Q: The target is the (2Fe-2S)-binding protein from Bacteria, numbered sequentially like the binder. Target sequence: MVTTDDKRQVAVTIRHQGDERVHKLRRGLGFQALAAAAPTPIEFDCRAADCGICVIRVTEHPEHLSPPTTGERDFLTAMRAAPDERLACQCRVLGDVTVEVDDYGPG
The binder is a nanobody. Starting sequence: EVQLVESGGGLVQAGESLRLSCAASGSVSFIYYMGWYRQPPGKQREGVAAINFFGNPHYAESVKGRFAISKANAKNTVYLQMNSLRPEDTAVYYCKVKMPLRSYWGQGTQVTVSS

Predicted starting complex, target first:
């Protein structure tokens, strides 16, 4: 039964350019697994906390993300990250969460 | 609000070089990422090169050894030196910068490499 497995899924809400989309993700997986399953606005490059392309803003339930890794913490400090910013490539999603990808592209 | 101005694009022959520039102006705060992307005709936009605030560069495999990214922090400007250009490098090139809570794209500059 599909409904009996909902407890192992978490809802990841991604806001970008005024749009909001809810994705389901198996608890404990990272944003990269979510991006592999469906298009998302979250970009990845280095995947090693070294480039900052994957920065997201956590607007709801930051406690539902795994603690920052050492490399993530160092990068976030050095980039002068806002308190609610994380590196998506370093996160595992442990509960429902809302994130924003803030992209003010051309025009 | 931040504006990005790309320049340096144009038409060149295969084997020649171009240097792209992208300058950020306006309400610029701390830029931690500057990068170049390109969109070839009829294809999706792809990453080309990026540089973090430490000055560490990253390159797409297709351009390693031919392209070099650099920045001038005092001018909030990123450069892309494109050497040994090939027809497959033909694309609209866009710069992107990231600041805490904000990302910005340029409007793009055309690079055309003829054989």
């Amino acid at each position: 039964m599909v409904t009996t497995d909902d407890k192992r899924q978490v809802a990841v809400t991604i806001r970008h350019q005024g749009d909001e989309r809810v994705h389901k993700l198996r608890r404990g997986l990272g944003f990269q697994a979510l991006a592999a399953a469906a298009p998302t606005p979250i970009e990845f490059d280095c995947r090693a906390a070294d480039c900052g392309i994957c920065v997201i803003r956590v607007t709801e339930h930051p406690e539902h993300l795994s603690p920052p890794t050492t490399g993530e913490r160092d990068f976030l400090t050095a980039m002068r990250a806002a308190p609610d910013e994380r590196l998506a490539c370093q996160c595992r999603v442990l509960g429902d969460v809302t994130v924003e990808v803030d992209d003010y592209g051309p025009g | 609000e931040v504006q990005l101005v790309e320049s340096g694009g144009g038409l060149v022959q295969a084997g020649e070089s171009l240097r792209l520039s992208c300058a950020a102006s306006g309400s610029v705060s701390f830029i931690y990422y500057m990068g170049w992307y390109r969109q070839p005709p009829g294809k999706q936009r792809e990453g080309v090169a990026a540089i973090n605030f430490f000055g560490n560069p990253h390159y797409a495999e297709s351009v390693k050894g031919r392209f070099a990214i650099s920045k001038a922090n005092a001018k909030n400007t990123v450069y892309l030196q494109m050497n040994s250009l090939r027809p497959e490098d033909t694309a609209v090139y866009y710069c992107k910068v990231k600041m805490p809570l904000r990302s910005y794209w340029g409007q793009g500059t055309q690079v055309t490499v003829s054989s």
Structures and outcomes here are all computed: each change in binding is a prediction, not a measurement. If you have time, could you check whether H to F at position 58 (CDR2) with L to Y at position 101 (CDR3) gives the target a stronger partner than the template?

A: No, a much weaker one is predicted, so the template stays. In it, the binder's L101 packs against the target's R57, A82 and E85, and its backbone H-bonds to E85. H58 only grazes D45 and C51. The variant has no dependable modelled pose, so its new contacts can't be read, and the loss can't be pinned on either substitution.

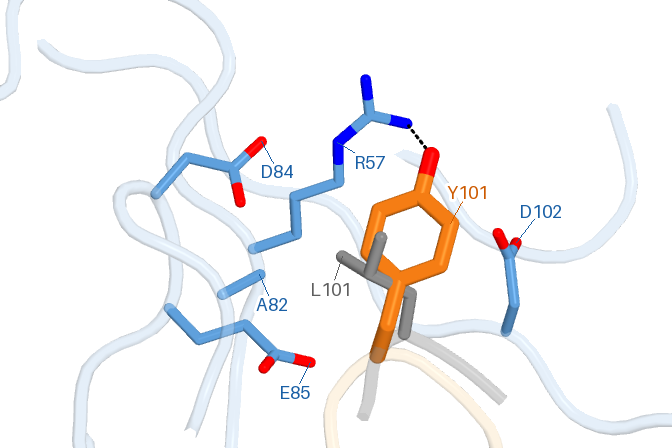
L to Y at position 101, with the old side chain gray, the new one orange and the target's residues, including R57, A82 and E85, blue. Each close-up shows one of several predicted models, with close polar atoms joined by dashes; the text follows the consensus of the predictions, so the two can differ.

Q: How do F to I at position 30 and Y to W at position 32, both in CDR1, alter the way the binder recognises the target?

A: Recognition is predicted to worsen, and the template is kept. I30 still touches the target's M79 and R80. W32 keeps Y32's contacts with G52, V55 and M79, adds F75 and A81, and H-bonds to the backbone of M79. But the pose shifts: K98 swaps its packing on I53 for a salt bridge with E85, while L101 loses R57 and its backbone H-bond to E85. The larger W may force that shift, though this is an inference.

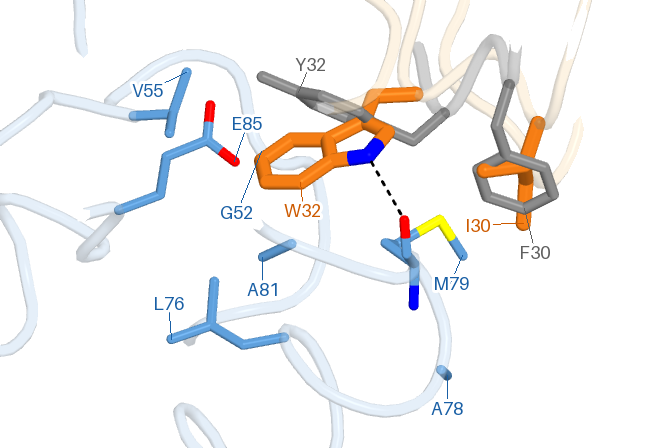
Y to W at position 32 and F to I at position 30, near the target's V55, M79 and E85.

Q: Can I order Y to V at position 33 (CDR1) with S to Y at position 103 (CDR3) without worrying about losing binding?

A: No, binding is predicted to drop heavily; the template stands. There, Y33 packs on the target's I53, while S103 pairs backbone to backbone with D102 and Y104 and rests on D103. The variant's pose is too uncertain to show what replaces these. A side chain much bigger than S may crowd that close pairing.

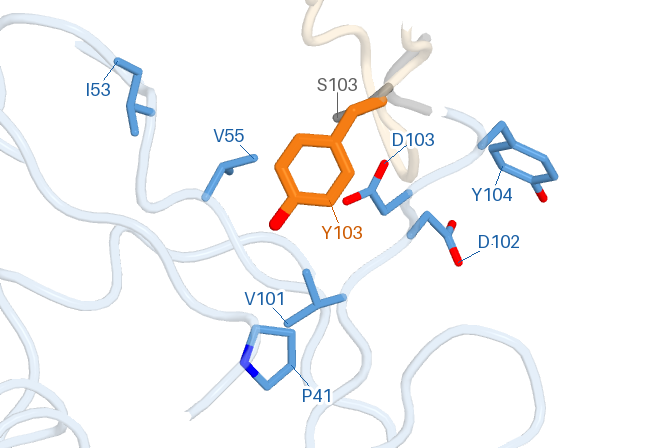
S to Y at position 103, beside the target's D102, D103 and Y104.

Q: Would L to G at position 101 with Y to E at position 104, both in CDR3, make a stronger partner than the template?

A: No, a far weaker one by prediction, and the template is unchanged. L101 covers the target's R57, A82 and E85, and the binder's Y104 packs on the target's own Y104. G has no side chain to provide such cover, and that probably hurts. E104 may contribute too, but the model settles on no reliable pose to separate them.

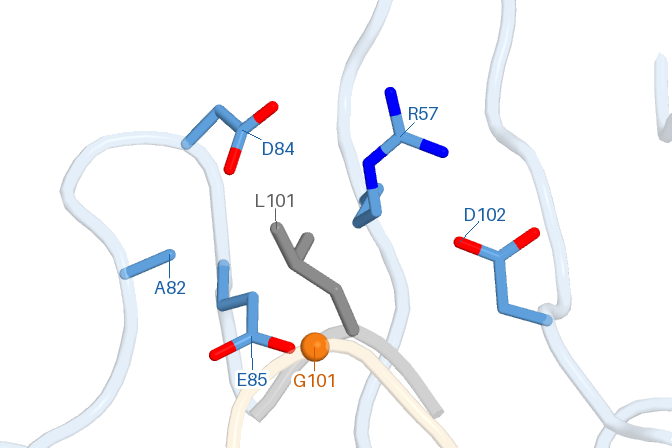
L to G at position 101, facing the target's R57, A82 and E85.

Q: How is recognition altered by F to M at position 30 (CDR1) and L to N at position 101 (CDR3)?

A: It is predicted to worsen greatly, so nothing carries forward. F30 packs on the target's M79 and R80, and L101 on R57, A82 and E85. N is shorter and more polar than L, so it probably covers that patch less well. With no trustworthy pose, M30's share of the loss stays unknown.

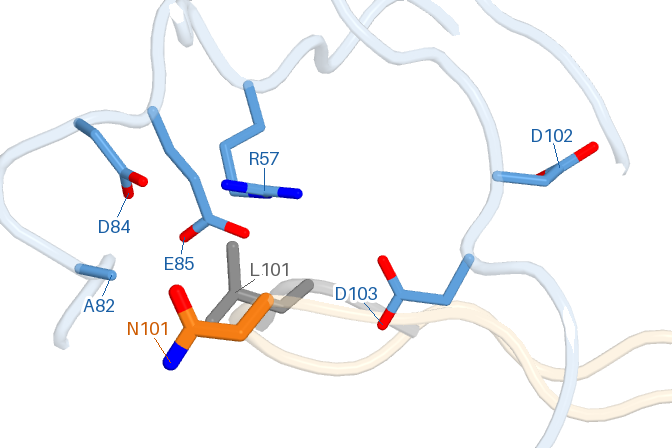
L to N at position 101, with the target's R57, A82 and E85 nearby.

Q: Is it safe to order Y to R at position 33 (CDR1) with F to W at position 54 (CDR2)?

A: No, a large loss of binding is predicted, and the template remains. Y33 sits on the target's I53, whereas F54 makes only slight contact with A78. R33 gives up the aromatic ring and brings a charge to a nonpolar neighbour, a likely cost. The variant's own contacts can't be read with confidence.

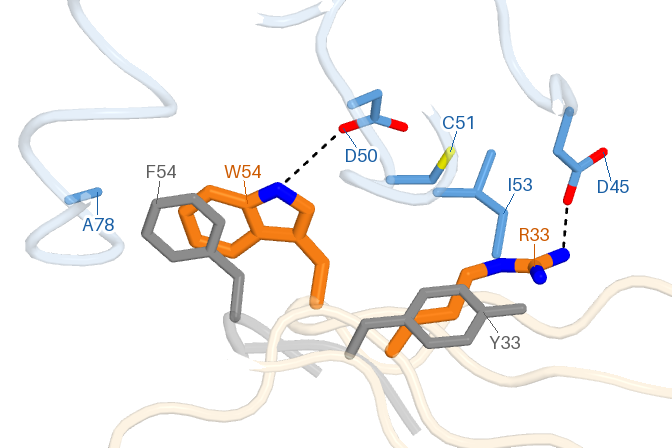
Y to R at position 33 and F to W at position 54, near the target's I53 and A78.

Q: Do P to N at position 100 and S to V at position 103, both in CDR3, give the target a stronger partner?

A: No, a much weaker one is expected, and the template holds. P100 packs on the target's R80; S103 makes the backbone pairing with D102 and Y104. V, like the Y tried earlier, is bulkier than S and may disturb that pairing. The pose is unreliable, and N100 could also be at fault.

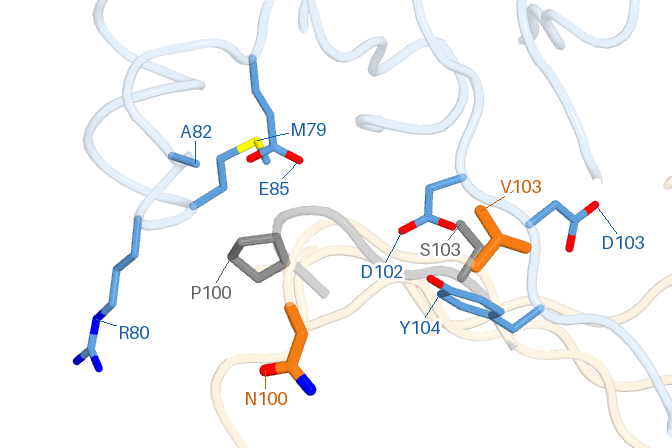
S to V at position 103 and P to N at position 100, laid onto the earlier design's pose, near the target's R80, D102 and Y104.

Q: What do F to H at position 30 (CDR1) and L to E at position 101 (CDR3) do to recognition?

A: They worsen it severely, according to the prediction, and the template stays. L101 lies against the target's E85, so a negatively charged E there probably meets repulsion. H30 replaces a ring that packs on M79 and R80 with a more polar one. No firm pose shows which matters more.

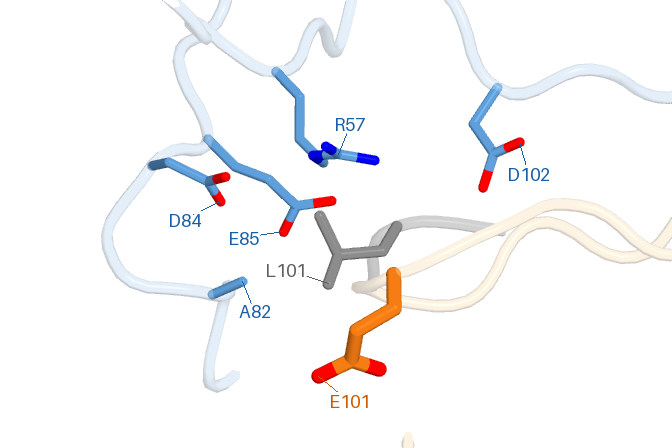
L to E at position 101, close to the target's R57, D84 and E85.

Q: Could Y to K at position 32 and Y to I at position 33, both in CDR1, be ordered without losing binding?

A: Binding is predicted to fall sharply, so no; the template is retained. Y32 touches the target's G52, V55 and M79, and Y33 touches I53. A charged K32 probably suits those mostly nonpolar neighbours poorly. I33 is nonpolar but lacks the ring. The modelled pose is too unsure to divide the blame.

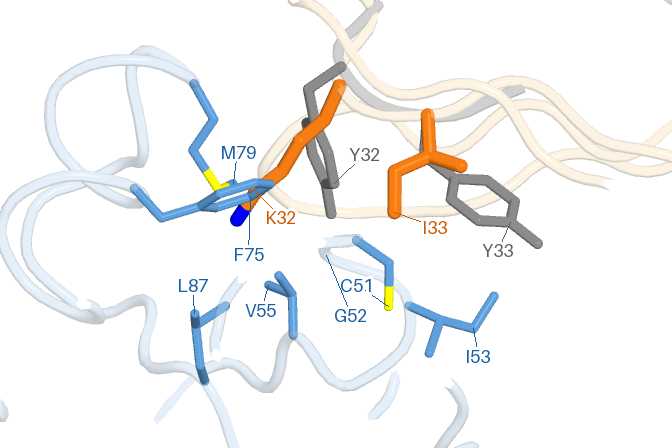
Y to K at position 32 and Y to I at position 33, laid onto the earlier design's pose, around the target's G52, I53, V55 and M79.

Q: Is the binder a stronger partner with Y to N at position 33 (CDR1) and K to R at position 96 (CDR3)?

A: No, it is predicted to be far weaker, and the template doesn't change. K96 forms a salt bridge with the target's E43. R keeps the positive charge, so charge alone doesn't explain the result. N33 loses the aromatic ring that packs on I53, a plausible cause, but the variant's contacts are unresolved.

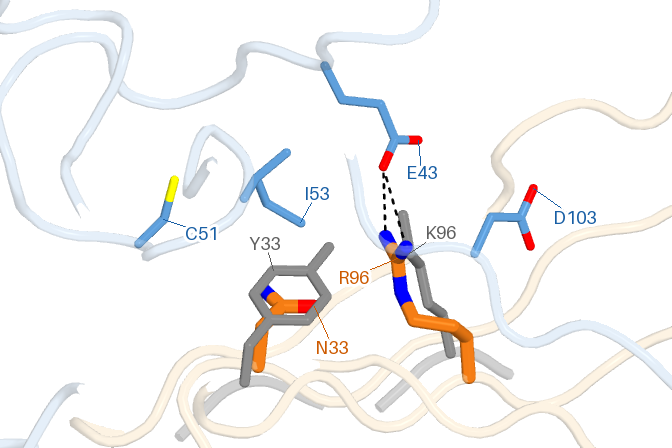
K to R at position 96 and Y to N at position 33, near the target's E43 and I53.

Q: How do Y to R at position 32 (CDR1) and K to Y at position 98 (CDR3) change recognition?

A: Recognition is predicted to worsen, plainly rather than drastically, and the template is kept. R32, like K32, would put a positive charge where Y32 meets the target's G52, V55 and M79, which probably costs binding. Y98 removes the K that packs on I53. The new arrangement isn't modelled with confidence.

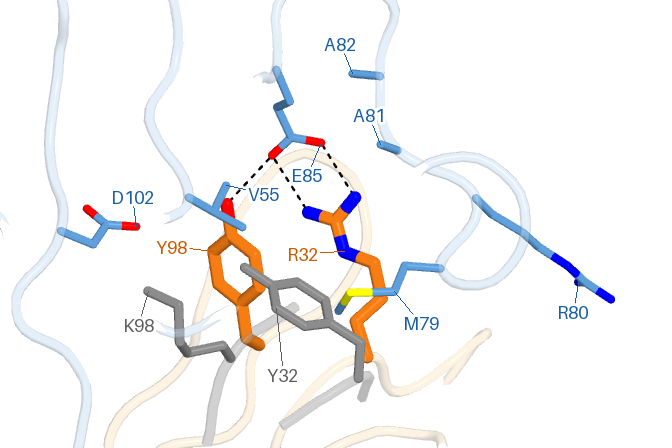
Y to R at position 32 and K to Y at position 98, around the target's V55, M79 and E85.

Q: Can F to W at position 53 and H to N at position 58, both in CDR2, be ordered safely?

A: No, a heavy loss is predicted, and the template survives. F53 packs on the target's F75, A78 and M79. W is also aromatic and nonpolar, so its extra size may be the trouble. N58 replaces an H with only faint contact to D45 and C51. Without a reliable pose, the two can't be separated.

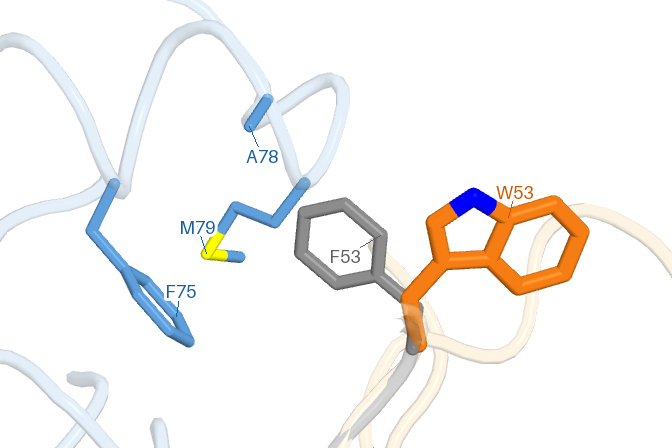
F to W at position 53, laid onto the earlier design's pose, against the target's F75, A78 and M79.

Q: Do F to L at position 54 and H to F at position 58, again in CDR2, make a stronger partner than the template?

A: Yes, a stronger partner is predicted, and this pair becomes the new template. F58 now packs on the target's D50 and C51, where H58 barely reached D45 and C51. L54 has no lasting contact, and F54 had little to lose. The contacts point to the larger, nonpolar F58, but the pair was tried together.

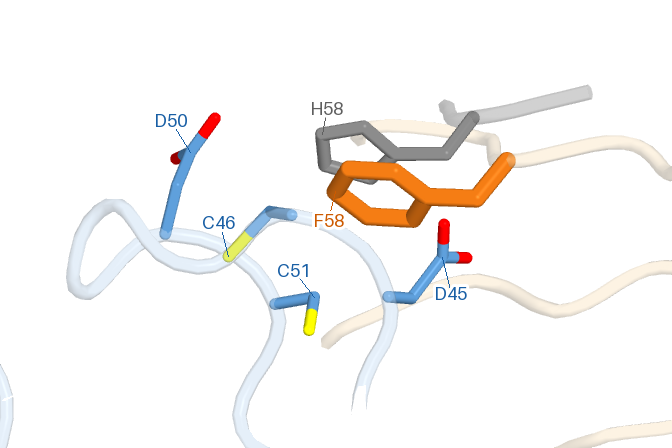
H to F at position 58, near the target's D45, D50 and C51.

Q: On that new template, how do M to L at position 99 and L to Y at position 101, both in CDR3, alter recognition?

A: Recognition is predicted to worsen, so the template with L54 and F58 stays. Y101 still packs on the target's R57 and A82, keeps the backbone H-bond to E85 and gains an H-bond to D84, losing only its packing on E85. Position 99 touches nothing steadily before or after. These contacts don't explain the loss.

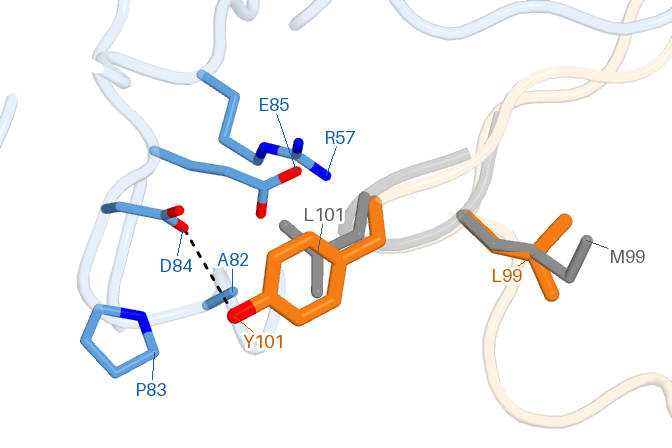
L to Y at position 101 and M to L at position 99, near the target's R57, A82, D84 and E85.

Q: Can I order F to D at position 30 with Y to V at position 32, both in CDR1, without losing binding?

A: No, binding is predicted to drop heavily, and the template is unchanged. F30 packs on the target's M79 and R80, and a small, charged D probably can't replace its nonpolar contact with M79. V32 is smaller than Y but still nonpolar. Its effect can't be isolated, as the pose is unreliable.

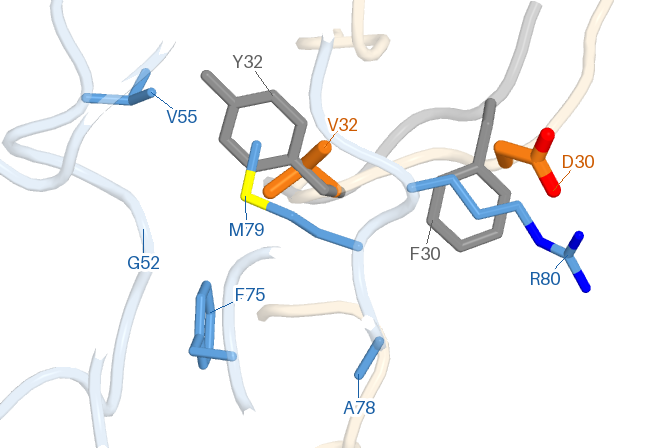
Y to V at position 32 and F to D at position 30, near the target's V55, M79 and R80.

Q: Is a stronger partner made by F to I at position 53 (CDR2) and K to R at position 98 (CDR3)?

A: No, a much weaker one is predicted; the template stays. I53 is nonpolar but lacks the ring that F53 lays on the target's F75, A78 and M79, which may be the cost. R98 keeps the charge of K98, which packs on the target's I53. No dependable pose shows the new contacts.

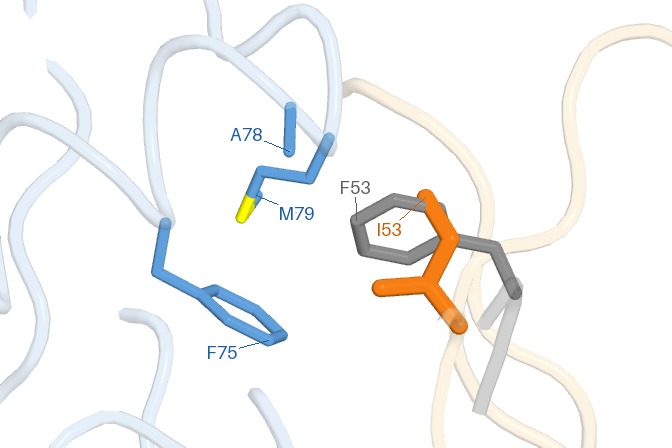
F to I at position 53, facing the target's F75, A78 and M79.

Q: How do F to L at position 30 (CDR1) and F to H at position 53 (CDR2) affect recognition?

A: The prediction is a severe worsening, and nothing is carried forward. H53 is more polar than F, a probable poor match for the target's F75, A78 and M79. L30 also gives up a ring that packs on M79 and R80. Their shares can't be told apart from so uncertain a pose.

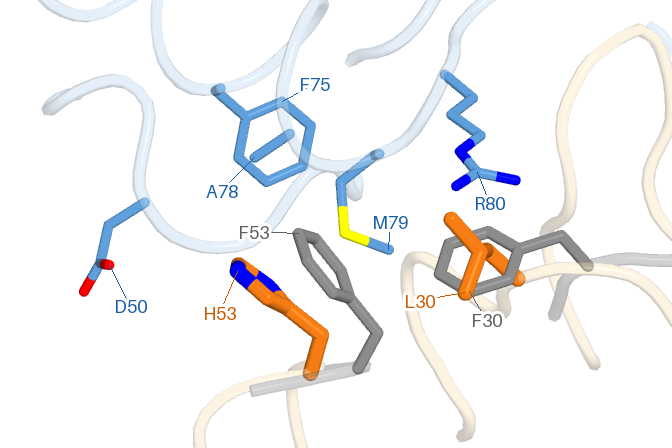
F to H at position 53 and F to L at position 30, near the target's F75, A78, M79 and R80.

Q: Can P to S at position 100 and L to Y at position 101, both in CDR3, be ordered without worry?

A: Yes, binding is predicted to improve greatly, and the pair enters the template. S100 H-bonds to the target's E85, which P100 only brushed. Y101 now packs on I56, R57, E100, V101 and D102, H-bonds to R57, and pairs backbone to backbone with D102, while its backbone keeps the H-bond to E85. It gives up A82. Elsewhere, F58 reaches C46 and Q107 reaches P106. The larger aromatic Y probably helps by covering more of the target, but only alongside S100 is it seen to do so.

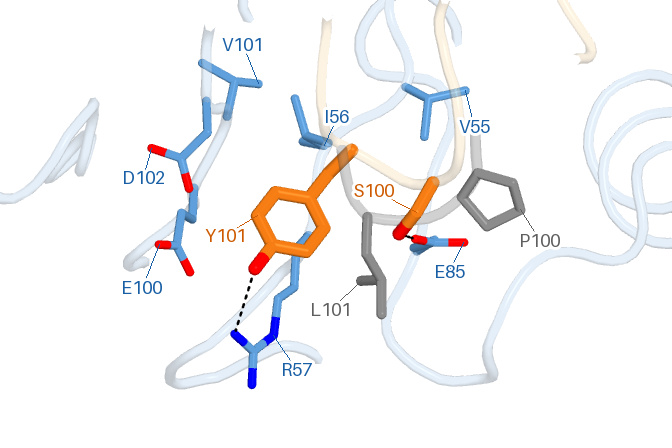
L to Y at position 101 and P to S at position 100, with the old binder laid onto the new pose, near the target's R57, E85, V101 and D102.

Q: Do Y to V at position 32 (CDR1) and G to D at position 55 (CDR2) give a stronger partner than this template?

A: Yes, a stronger one is predicted, and the template takes both. V32 keeps the target's G52 and M79, and trades V55 for F75. K98 now packs on V55 and H-bonds to its backbone, and Y33 gains C51. In exchange, F30 loses R80, and Y101 loses its packing on D102 and its backbone H-bond to E85. The smaller V may leave room for K98, an inference. D55 has no steady contact, so its part is unclear.

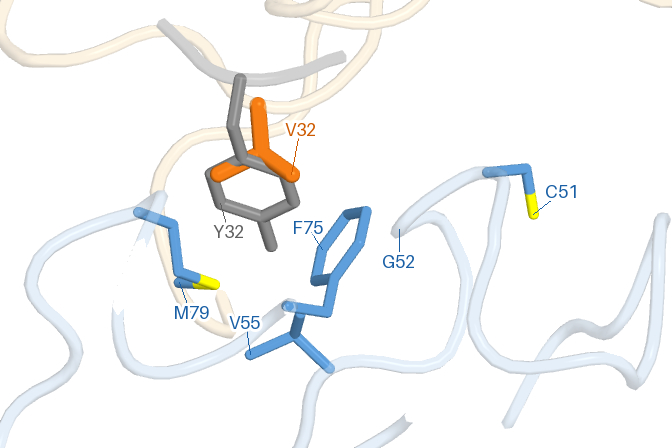
Y to V at position 32, near the target's G52, V55, F75 and M79.

Q: Which design is the overall best, and what does this target want from a binder?

A: The last template is the overall best, predicted to bind far better than the start. It carries V32, L54, D55, F58, S100 and Y101. Final sequence: EVQLVESGGGLVQAGESLRLSCAASGSVSFIVYMGWYRQPPGKQREGVAAINFLDNPFYAESVKGRFAISKANAKNTVYLQMNSLRPEDTAVYYCKVKMSYRSYWGQGTQVTVSS

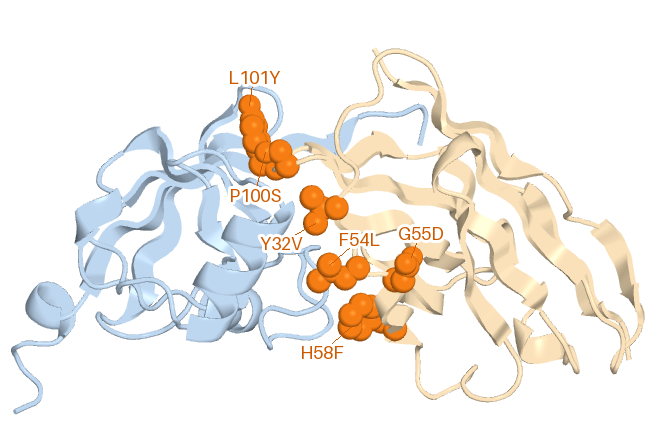
The whole final complex, with the target pale blue, the binder pale orange and the side chains that differ from the start as orange spheres.

The predictions favor nonpolar and aromatic side chains over the target's F75, A78 and M79. F53 and F30 fill that role, and every replacement tried at either sits in a losing pair. Position 32 favors a nonpolar residue: K and R appear only in losses, W in one, and V in one loss and one gain. Keep Y33, which meets C51 and I53; V, R, I and N all come with large losses. F58 adds contact with D50 and C51, though it too has been in a losing pair.

In CDR3, K96 answers E43 with opposite charge, and K98 reaches I53 and V55. Positions 100 and 101 are best treated together: Y101 gains beside S100 but loses in both pairs that keep P100. Avoid G, N or E at 101, keep S103 small for its backbone pairing with D102 and Y104, and leave the binder's Y104 against the target's Y104. Since the substitutions came in pairs, these are leanings, not proven rules for single positions.